Designing a nanobody against a halobacterial DUF4352 protein

The landmark of this site is a tryptophan, the only one in the target sequence, on a helical stretch it shares with a leucine and several glutamates. The target is a DUF4352 domain-containing protein from Halobacteria, possibly just one domain of it, and the binder is a 116-residue nanobody. All structures and outcomes here are model predictions, and none comes from an experiment.

Target sequence: MGDPGTSGTSDGTSGTSDGTSGTSDGTSGTSDGTSGDNNVRTHQMGESFTVGDEGQSIEYNVQDAYSTSYISGPIERQEADGQYIILTLSMENVGDESVDITTNHFTMVDSQDRTFDASSEQTLWVESDPRIQVEGVSFEQLQPGITTEGAVVFQVPEGASEIQFKVEPTGPFSNADEHYVELELEQLEE

Starting nanobody: QVQLVESGGGLVRTGGSLRLSCAASGSINPYSIYKWYRQAPGLQREWIATIFGADRLRYASSVEGRFTGSRENEETVYLYLNNLEPEDTAVYYCEVVDLLRVGRYWGQGTQVTVSS

Folding the sequences together gives this model.
């Protein structure tokens, strides 16, 4: 099973909570793109939705979305140029193949169609911030049936508005549906 | 380059206590944080605690109130396991995350077995 020193089995919280998958308060309307058309799907926080196809499918659920001007480090804090947005989410491999997870699958899009890539550096630094209760997402090989939780950090301009979270497929796809999550940002307190 | 060695595991009766140690060597720096995990047979690895510094610690709800972490110095952290129950039986692992050099390092684990 998971070996010490490998990143593929790490989860930052108790991963034995099997209740993170399935129908929490999400709608039964999870569409799967049965026609093969590339559709734009817009989801709400707390709603489970599946990204990917044929054996490489991950079920996502965005649990929290925070804004903050800084991330606490072990010694000093990291001040945002603009603002940090910190998402927490669960991910379950609902396919039948192992899937490599990185932050490269995650972006944010604002009302002006500007895109912001996840920050792997700040995502690592969030692990030192006591306000955040899950590990930052790093490279992980997620086996079929396994659920993990993680945090992802973005840096966006102060004036950015109507920010949506975009999730891309984890495999080498060029033809997957687009998935967006509307965010309800909560400002983190000190 | 960092190497970690966990120790202090063993066989203990229900209600007993143990102190686990994690000793790091190599290129340790002040930007290092430590985490404890455990993995019971047939289950996925479970996060237990994060030790950011001497006064900044976080615990999983499953162990809060029973387990206490501490950090002696940059190279040594402890996990005190109290009121142990059979479901705490697992291999316990220490991880150090080097935020400055962006690296993660794991030890080989130490077995804790709690008998009823």
């Amino acid at each position: 099973m998971g070996d010490p020193g490998t990143s593929g089995t790490s989860d930052g919280t108790s991963g034995t909570s099997d209740g993170t998958s399935g129908t929490s308060d999400g709608t039964s309307g999870t569409s799967d793109g049965t026609s093969g058309d590339n559709n734009v799907r817009t989801h709400q926080m707390g709603e489970s939705f599946t990204v990917g196809d044929e054996g490489q499918s991950i079920e996502y659920n965005v649990q929290d979305a925070y804004s903050t001007s800084y991330i606490s480090g072990p010694i000093e804090r990291q001040e945002a140029d603009g603002q940090y947005i910190i998402l927490t989410l669960s991910m379950e491999n609902v396919g039948d193949e192992s899937v490599d997870i990185t932050t490269n699958h995650f972006t944010m899009v604002d009302s002006q169609d500007r895109t912001f890539d996840a920050s792997s550096e700040q995502t690592l630094w969030v692990e030192s911030d006591p306000r955040i209760q899950v590990e930052g997402v790093s490279f992980e090989q997620l086996q079929p049936g396994i659920t993990t939780e993680g945090a992802v950090v973005f840096q966006v301009p102060e004036g950015a508005s109507e920010i949506q979270f975009k999730v891309e497929p984890t495999g080498p796809f060029s033809n997957a549906d687009e998935h967006y999550v509307e965010l309800e940002l909560e400002q983190l307190e000190e | 380059q960092v190497q970690l060695v966990e120790s202090g595991g063993g066989l203990v009766r229900t209600g007993g206590s143990l102190r686990l140690s994690c000793a790091a060597s190599g290129s340790i720096n002040p930007y290092s944080i430590y985490k404890w995990y455990r993995q019971a047979p047939g289950l996925q690895r479970e996060w237990i605690a994060t030790i950011f510094g001497a006064d900044r610690l976080r615990y999983a709800s499953s162990v809060e109130g029973r387990f206490t972490g501490s950090r002696e110095n940059e190279e040594t952290v402890y996990l005190y396991l109290n009121n142990l129950e059979p479901e705490d039986t697992a291999v316990y692992y220490c991880e150090v995350v080097d935020l400055l050099r962006v690296g993660r390092y794991w030890g080989q684990g130490t077995q804790v077995t709690v008998s009823s």

Numbering runs sequentially along each chain, not by an antibody scheme. The target's helical stretch carries E121, L124, W125, E127 and S128, with loops at G73 to E76 and D129 to E135 nearby. Mutations are always in the nanobody, and each variant is compared with the parent sequence, meaning the best design so far.

Variant 1. F52L shrinks a CDR2 ring lying against the target's S128, D129 and P130, and R104A removes a CDR3 salt bridge to target E127. The variant ranks lower. The model cannot place it reliably, so there are no new contacts to read. Giving up a charge partner for such an acidic site is a plausible cost, though the leucine could also contribute.

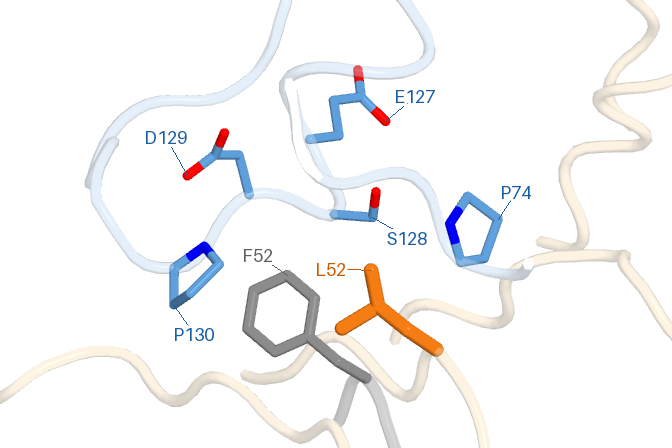
F52L near target S128, D129 and P130, with the old side chain in gray, the new one in orange and target residues in blue. These views use one predicted model apiece and draw its polar contacts as dashes; some don't hold up in repeat predictions, and the text doesn't count them.

Variant 2. P30Y and I33N change CDR1, while F52S and R56H change CDR2. In the parent, P30 grazes the target's P74 and I75, I33 meets P74, E127 and S128, F52 covers S128 to P130, and R56 hydrogen-bonds to the backbone of G73 and S128. Predicted affinity is lower, and no dependable binding geometry emerges. Making two hydrophobic contact residues small and polar at once may remove too much packing.

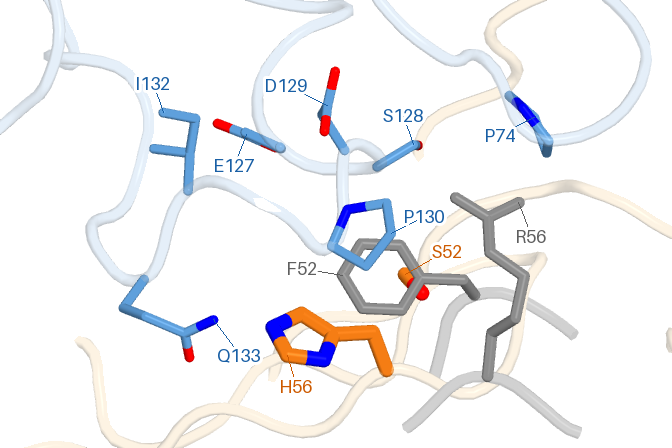
R56H and F52S with target P74, E127, S128 and P130.

Variant 3. K35Y replaces a lysine paired with target E127. R58V replaces an arginine that touches P130 and Q133 and hydrogen-bonds to the backbone of P130 and I132, and V102L extends a contact with L124. Computed binding goes down. The placement is again uncertain, but neither tyrosine nor valine supplies the lost positive charge, which may matter here.

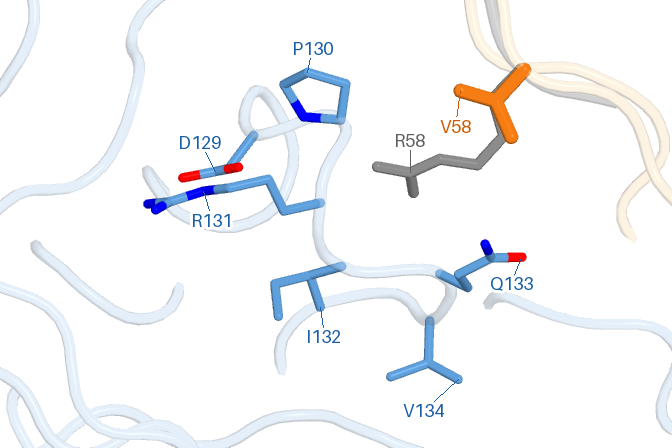
R58V, overlaid on the earlier pose, beside target P130, I132 and Q133.

Variant 4. P30I replaces the proline that skims the target's P74 and I75, and V102L again lengthens the valine against L124. The modelled interface improves, and this becomes the parent sequence. I30 now rests on I75 and L102 reaches E121 as well as L124, although binder F52 loses D129. Both mutations probably add useful nonpolar surface. The result also points toward K35Y or R58V as the trouble in variant 3.

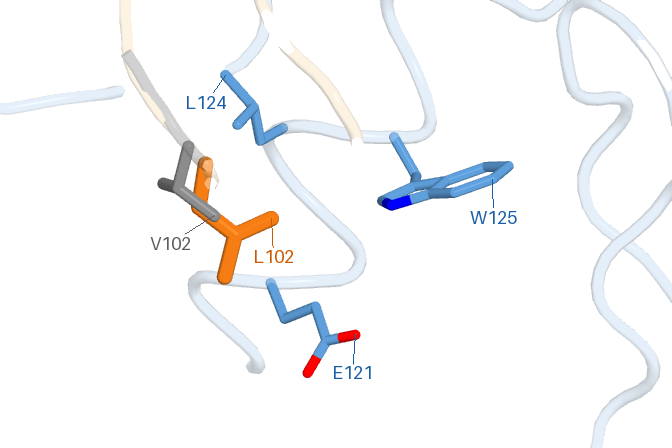
V102L against target E121, L124 and W125.

Variant 5. I33F enlarges the residue touching the target's P74, E127 and S128. G53T adds a side chain where there is no lasting contact, and R56Y replaces an arginine that in this parent only brushes P130. Predicted affinity is much higher, so all three carry forward. The nanobody settles differently, with F33 against E127 and S128 and both T53 and Y56 against P74. Binder Y37 loses its hydrogen bond to E135, but binder E95 also escapes that like charge. Better coverage of the proline and less repulsion could both help.

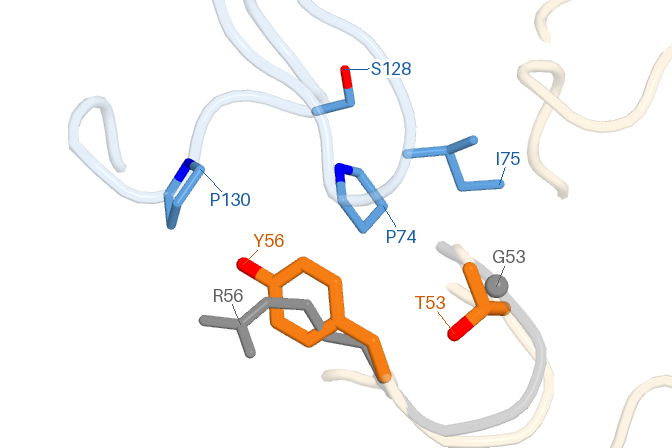
R56Y and G53T near target P74, I75, S128 and P130, with the old binder overlaid on the new pose.

Variant 6. The mutations are Y31W, F52L, R58K and Y105W. Y31 contacts the target's I75, E76 and W125 and hydrogen-bonds to E76, F52 lies on E127 and S128, R58 grazes P130, and Y105 has no regular partner. The modelled interaction gets weaker. W31 keeps the packing without the hydrogen bond, L52 retains only S128, and W105 stays unengaged. In the altered pose K58 bonds to the backbone of E127, D129 and I132, but this apparently does not offset the losses, which include binder Y56 leaving P74.

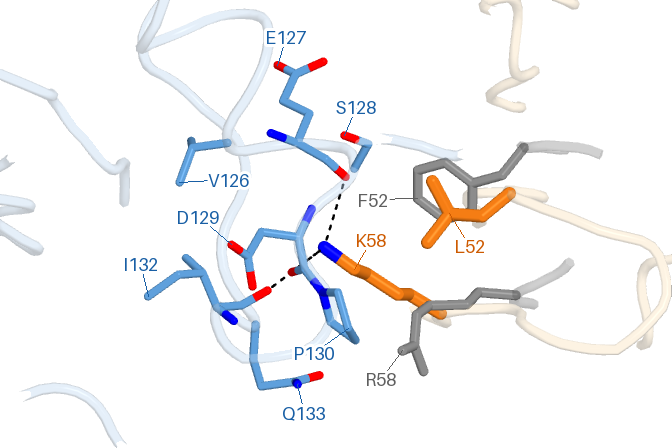
R58K and F52L beside target E127, S128, D129 and I132.

Variant 7. I30T puts a polar group into the contact with target I75, and R58V shortens the arginine at the edge of P130. Computed binding drops sharply. The nanobody moves, leaving T30 only glancing contact with I75 and V58 just as marginal at P130. Weaker hydrophobic packing and a lost positive charge are both reasonable suspects.

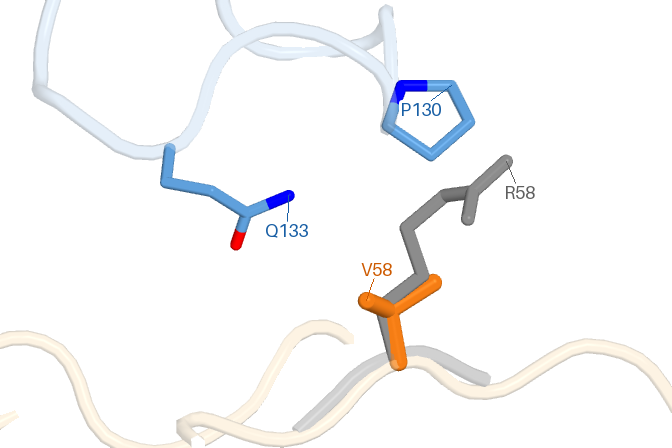
R58V near target P130 and Q133, with the old binder overlaid on the new pose.

Variant 8. Y31K replaces the tyrosine spanning the target's I75, E76 and W125, T53M lengthens the threonine on P74, and Y105E puts an acid at a position without contacts. This one ranks lower. K31 keeps only I75 and forms no salt bridge with E76, while M53 moves to I75 and binder Y56 trades P74 for S128. Uncovering W125 and P74 probably costs more than the new polar contacts return.

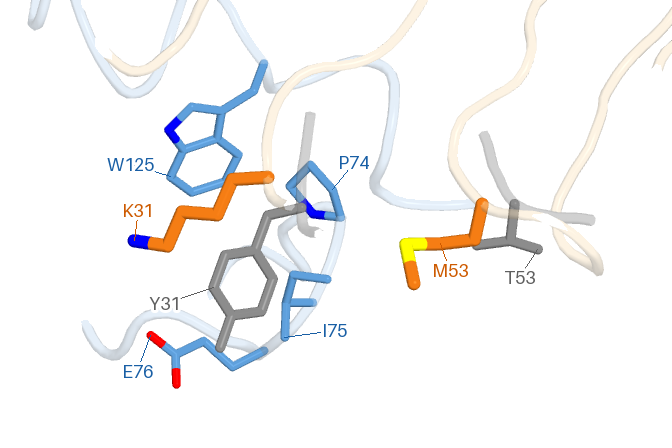
Y31K and T53M with target P74, I75, E76 and W125.

Variant 9. F33I and Y56R restore two starting residues, alongside T53N. In the parent, F33 lies against the target's E127 and S128, and T53 and Y56 share P74. The modelled interface deteriorates badly. After reorientation, I33 touches P74 and S128, N53 hydrogen-bonds to the P74 backbone, and R56 bonds to the backbone of G73 and S128. These extra hydrogen bonds seem a poor substitute for the packing of two aromatic rings and a threonine.

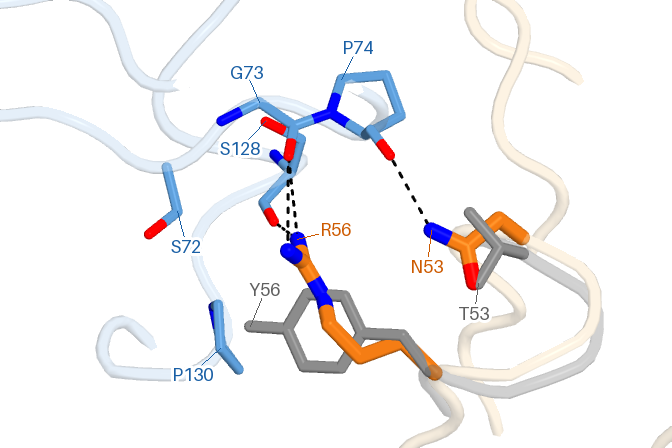
Y56R and T53N near target G73, P74, S128 and P130, with the old binder overlaid on the new pose.

Variant 10. D55E lengthens a CDR2 acid that makes no consistent contact, and L102V shortens the leucine against target E121. Predicted affinity is far lower. E55 still has no partner, V102 touches both E121 and L124, and binder Y56 loses P74 as the pose changes. The local contacts do not explain so large a drop.

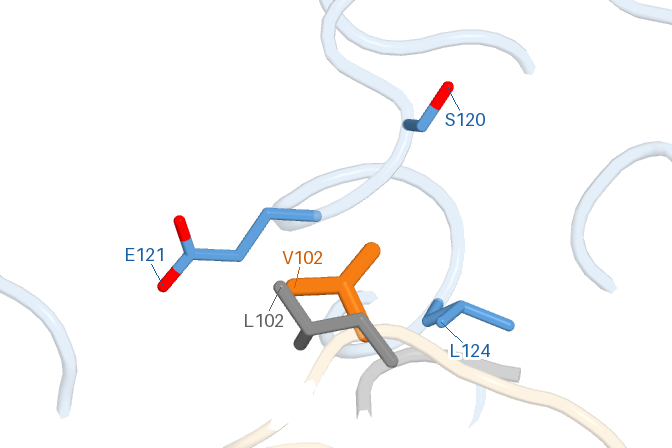
L102V beside target S120, E121 and L124.

Variant 11. G103P replaces a CDR3 glycine that just brushes target L124, and Y105Q changes a residue with no stable contact. Computed binding goes down steeply, and the model finds no trustworthy pose. Proline restricts the backbone and removes its NH group, so it may distort the loop that presents binder L102 and R104.

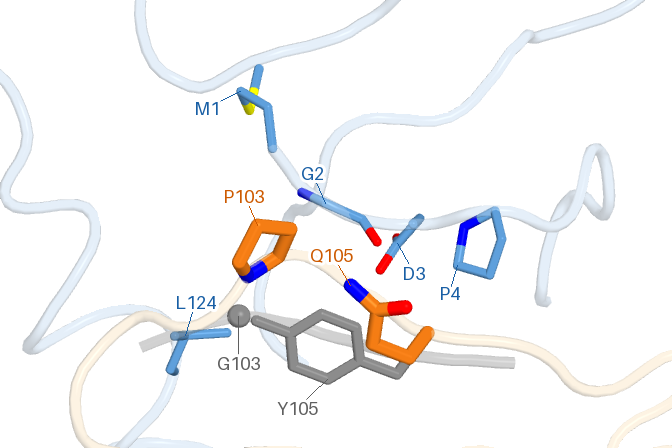
G103P and Y105Q, overlaid on the earlier pose, with target L124 and residues M1 to P4.

Variant 12. Y56H puts a smaller ring in place of the tyrosine on target P74, and Y105R adds a charge at the unengaged CDR3 position. The modelled interaction gets much weaker. H56 moves to P130, R105 finds no partner, and binder R104 loses its packing against L124. Framework Q44 gains backbone hydrogen bonds to Q141 and Q143. Histidine may offer too little surface, though the effect of R105 cannot be separated out.

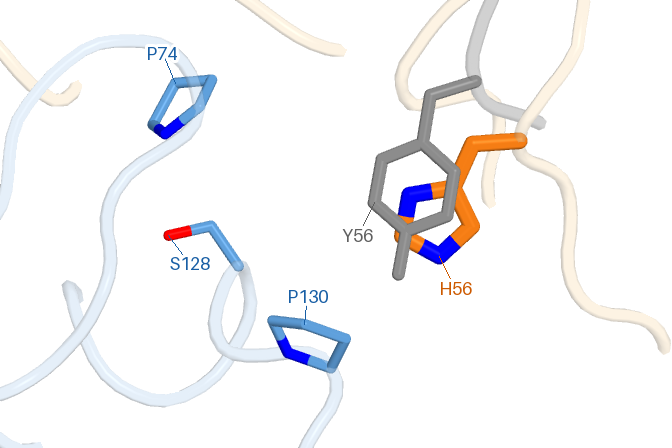
Y56H with target P74, S128 and P130.

Variant 13. Y31M replaces the tyrosine on the target's I75, E76 and W125, including its hydrogen bond to E76, and F52T shrinks the ring on E127 and S128. R101Q and G103A change CDR3 residues with little or no contact. Computed binding goes up, making this the parent sequence. M31 spreads across G73 to E76 and W125, T52 keeps S128, and Q101 and A103 have no steady partners. In the adjusted pose, binder T50 hydrogen-bonds to E135, Q44 bonds to E140 and the Q143 backbone, and Y56 lies on P130 instead of P74. Flexible methionine may fit between loop and helix better than a ring, but four mutations share the credit.

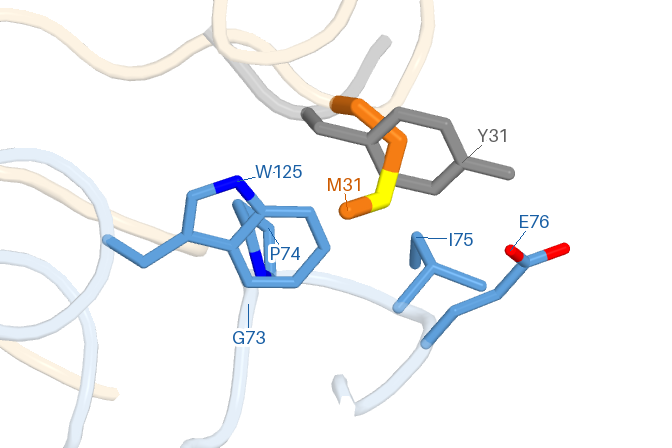
Y31M among target G73, P74, I75, E76 and W125.

Variant 14. M31Y and T52F restore rings where methionine spans the target's G73 to E76 and W125 and threonine touches S128. Y56Q replaces the ring on P130, and L102I reshapes the contact with E121. The variant ranks far lower. Y31 regains the E76 hydrogen bond but loses G73 to I75, and Q56 detaches. F52 adds E127 and I102 adds L124, yet binder T50, R58 and Q44 each lose a hydrogen bond. The changed seating probably sacrifices more than it gains.

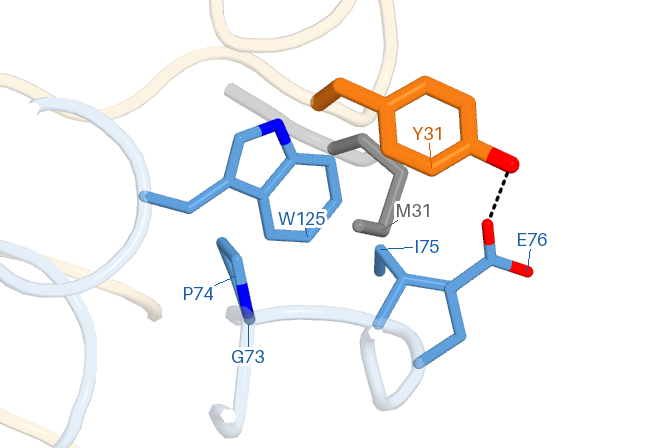
M31Y with target G73 to E76 and W125.

Variant 15. F33D puts an acid in place of the ring on the target's P74, E127 and S128. Y56R changes the contact with P130, and L99V shortens the leucine on L124 and W125. The modelled interface deteriorates severely, with no reliable placement. An aspartate beside E127 would be expected to repel it, and valine may fall short of the helix's hydrophobic face.

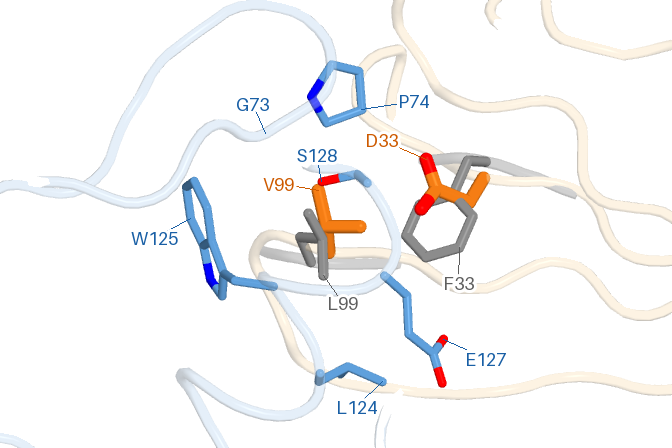
L99V and F33D, overlaid on the earlier pose, near target P74, L124, W125 and E127.

Variant 16. M31Y is paired with T52Y and L102V. The old residues touch, respectively, the target's G73 to E76 and W125, its S128, and its E121. Predicted affinity is much lower. Y31 loses G73 and P74, Y52 gains a hydrogen bond to the E127 backbone, and V102 adds L124. Binder Q44 and T50 lose their hydrogen bonds, suggesting that the bulkier rings may tip the nanobody away from those partners.

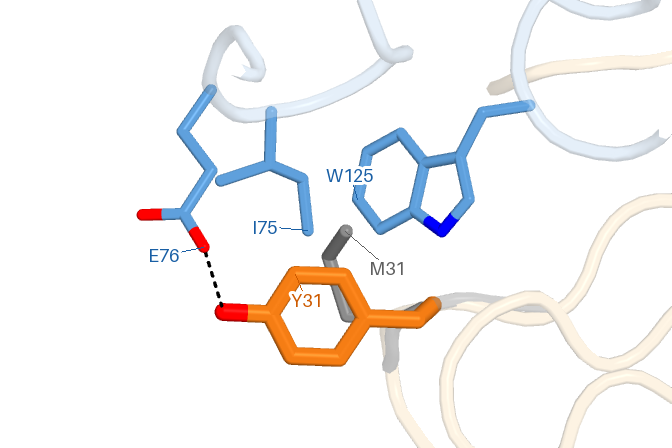
M31Y near target I75, E76 and W125, with the old binder overlaid on the new pose.

Variant 17. M31Y again replaces the methionine bridging the target's G73 to E76 loop and W125. A54P changes a residue without contacts, and Y56W enlarges the ring on P130. The modelled interaction gets weaker. W56 keeps P130 and P54 remains unengaged, while Y31 holds only E76 and W125 and binder Q44 loses its bond to Q143. Each return to tyrosine narrows the coverage of that loop, which supports methionine without isolating its effect.

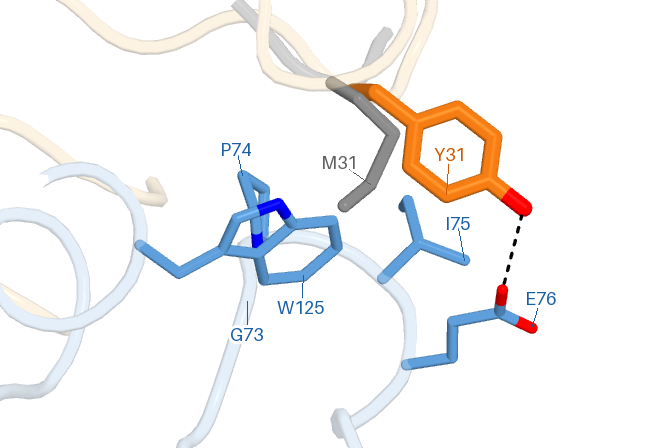
M31Y beside target G73 to E76 and W125.

Variant 18. F33L trims the ring on the target's P74, E127 and S128, and T50N alters the hydrogen-bond partner of E135. Y56N removes the ring on P130, and V97P puts proline at a contact with L124. Computed binding falls a long way, and the model cannot settle on a pose. With four contact positions changed together, no single cause can be assigned.

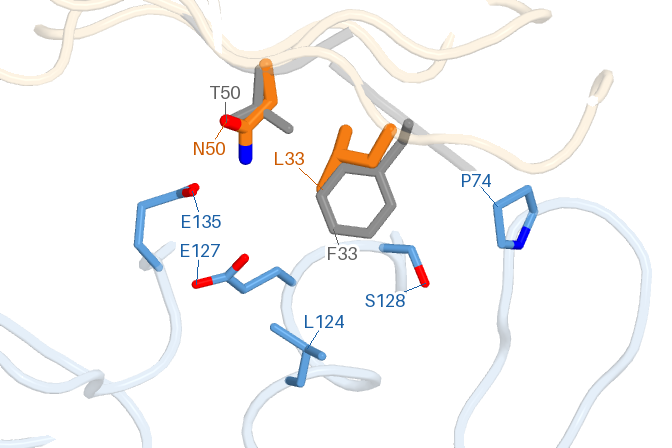
F33L and T50N, overlaid on the earlier pose, with target P74, E127, S128 and E135.

The best design overall is variant 13, which ranks far higher than the start and has a confidently predicted interface. It carries P30I, Y31M, I33F, F52T, G53T, R56Y, R101Q, V102L and G103A.

Final nanobody: QVQLVESGGGLVRTGGSLRLSCAASGSINIMSFYKWYRQAPGLQREWIATITTADYLRYASSVEGRFTGSRENEETVYLYLNNLEPEDTAVYYCEVVDLLQLARYWGQGTQVTVSS

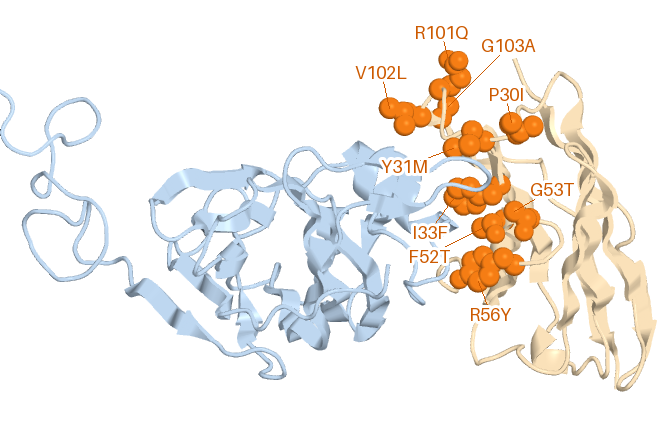
The final complex, with the target in pale blue, the binder in pale orange and side chains that differ from the start as orange spheres.

For this target, the predictions favor close packing over the P74 loop and the neighboring helix. In CDR1, that means hydrophobic I30 on target I75, flexible M31 reaching from that loop to W125, and aromatic F33 across P74, E127 and S128. CDR2 does best with compact threonines at 52 and 53, against S128 and P74, and tyrosine at 56 on P130. In CDR3, V97 and L99 cover the target's L124 and W125, with L102 against E121.

The target's acids are met by positive or polar side chains. Binder K35 pairs with E127 and E135, R58 with E135, and R104 with E127, while T50 hydrogen-bonds to E135 and framework Q44 to E140.

The predictions argue against removing those positive charges, replacing F33 or Y56 with smaller or charged residues, returning to rings at 31 and 52 once methionine and threonine are in place, swapping L102 for valine or isoleucine, or putting proline into CDR3. Every variant changes several residues, so these preferences are inferred from combinations, and the repeated ones deserve the most weight.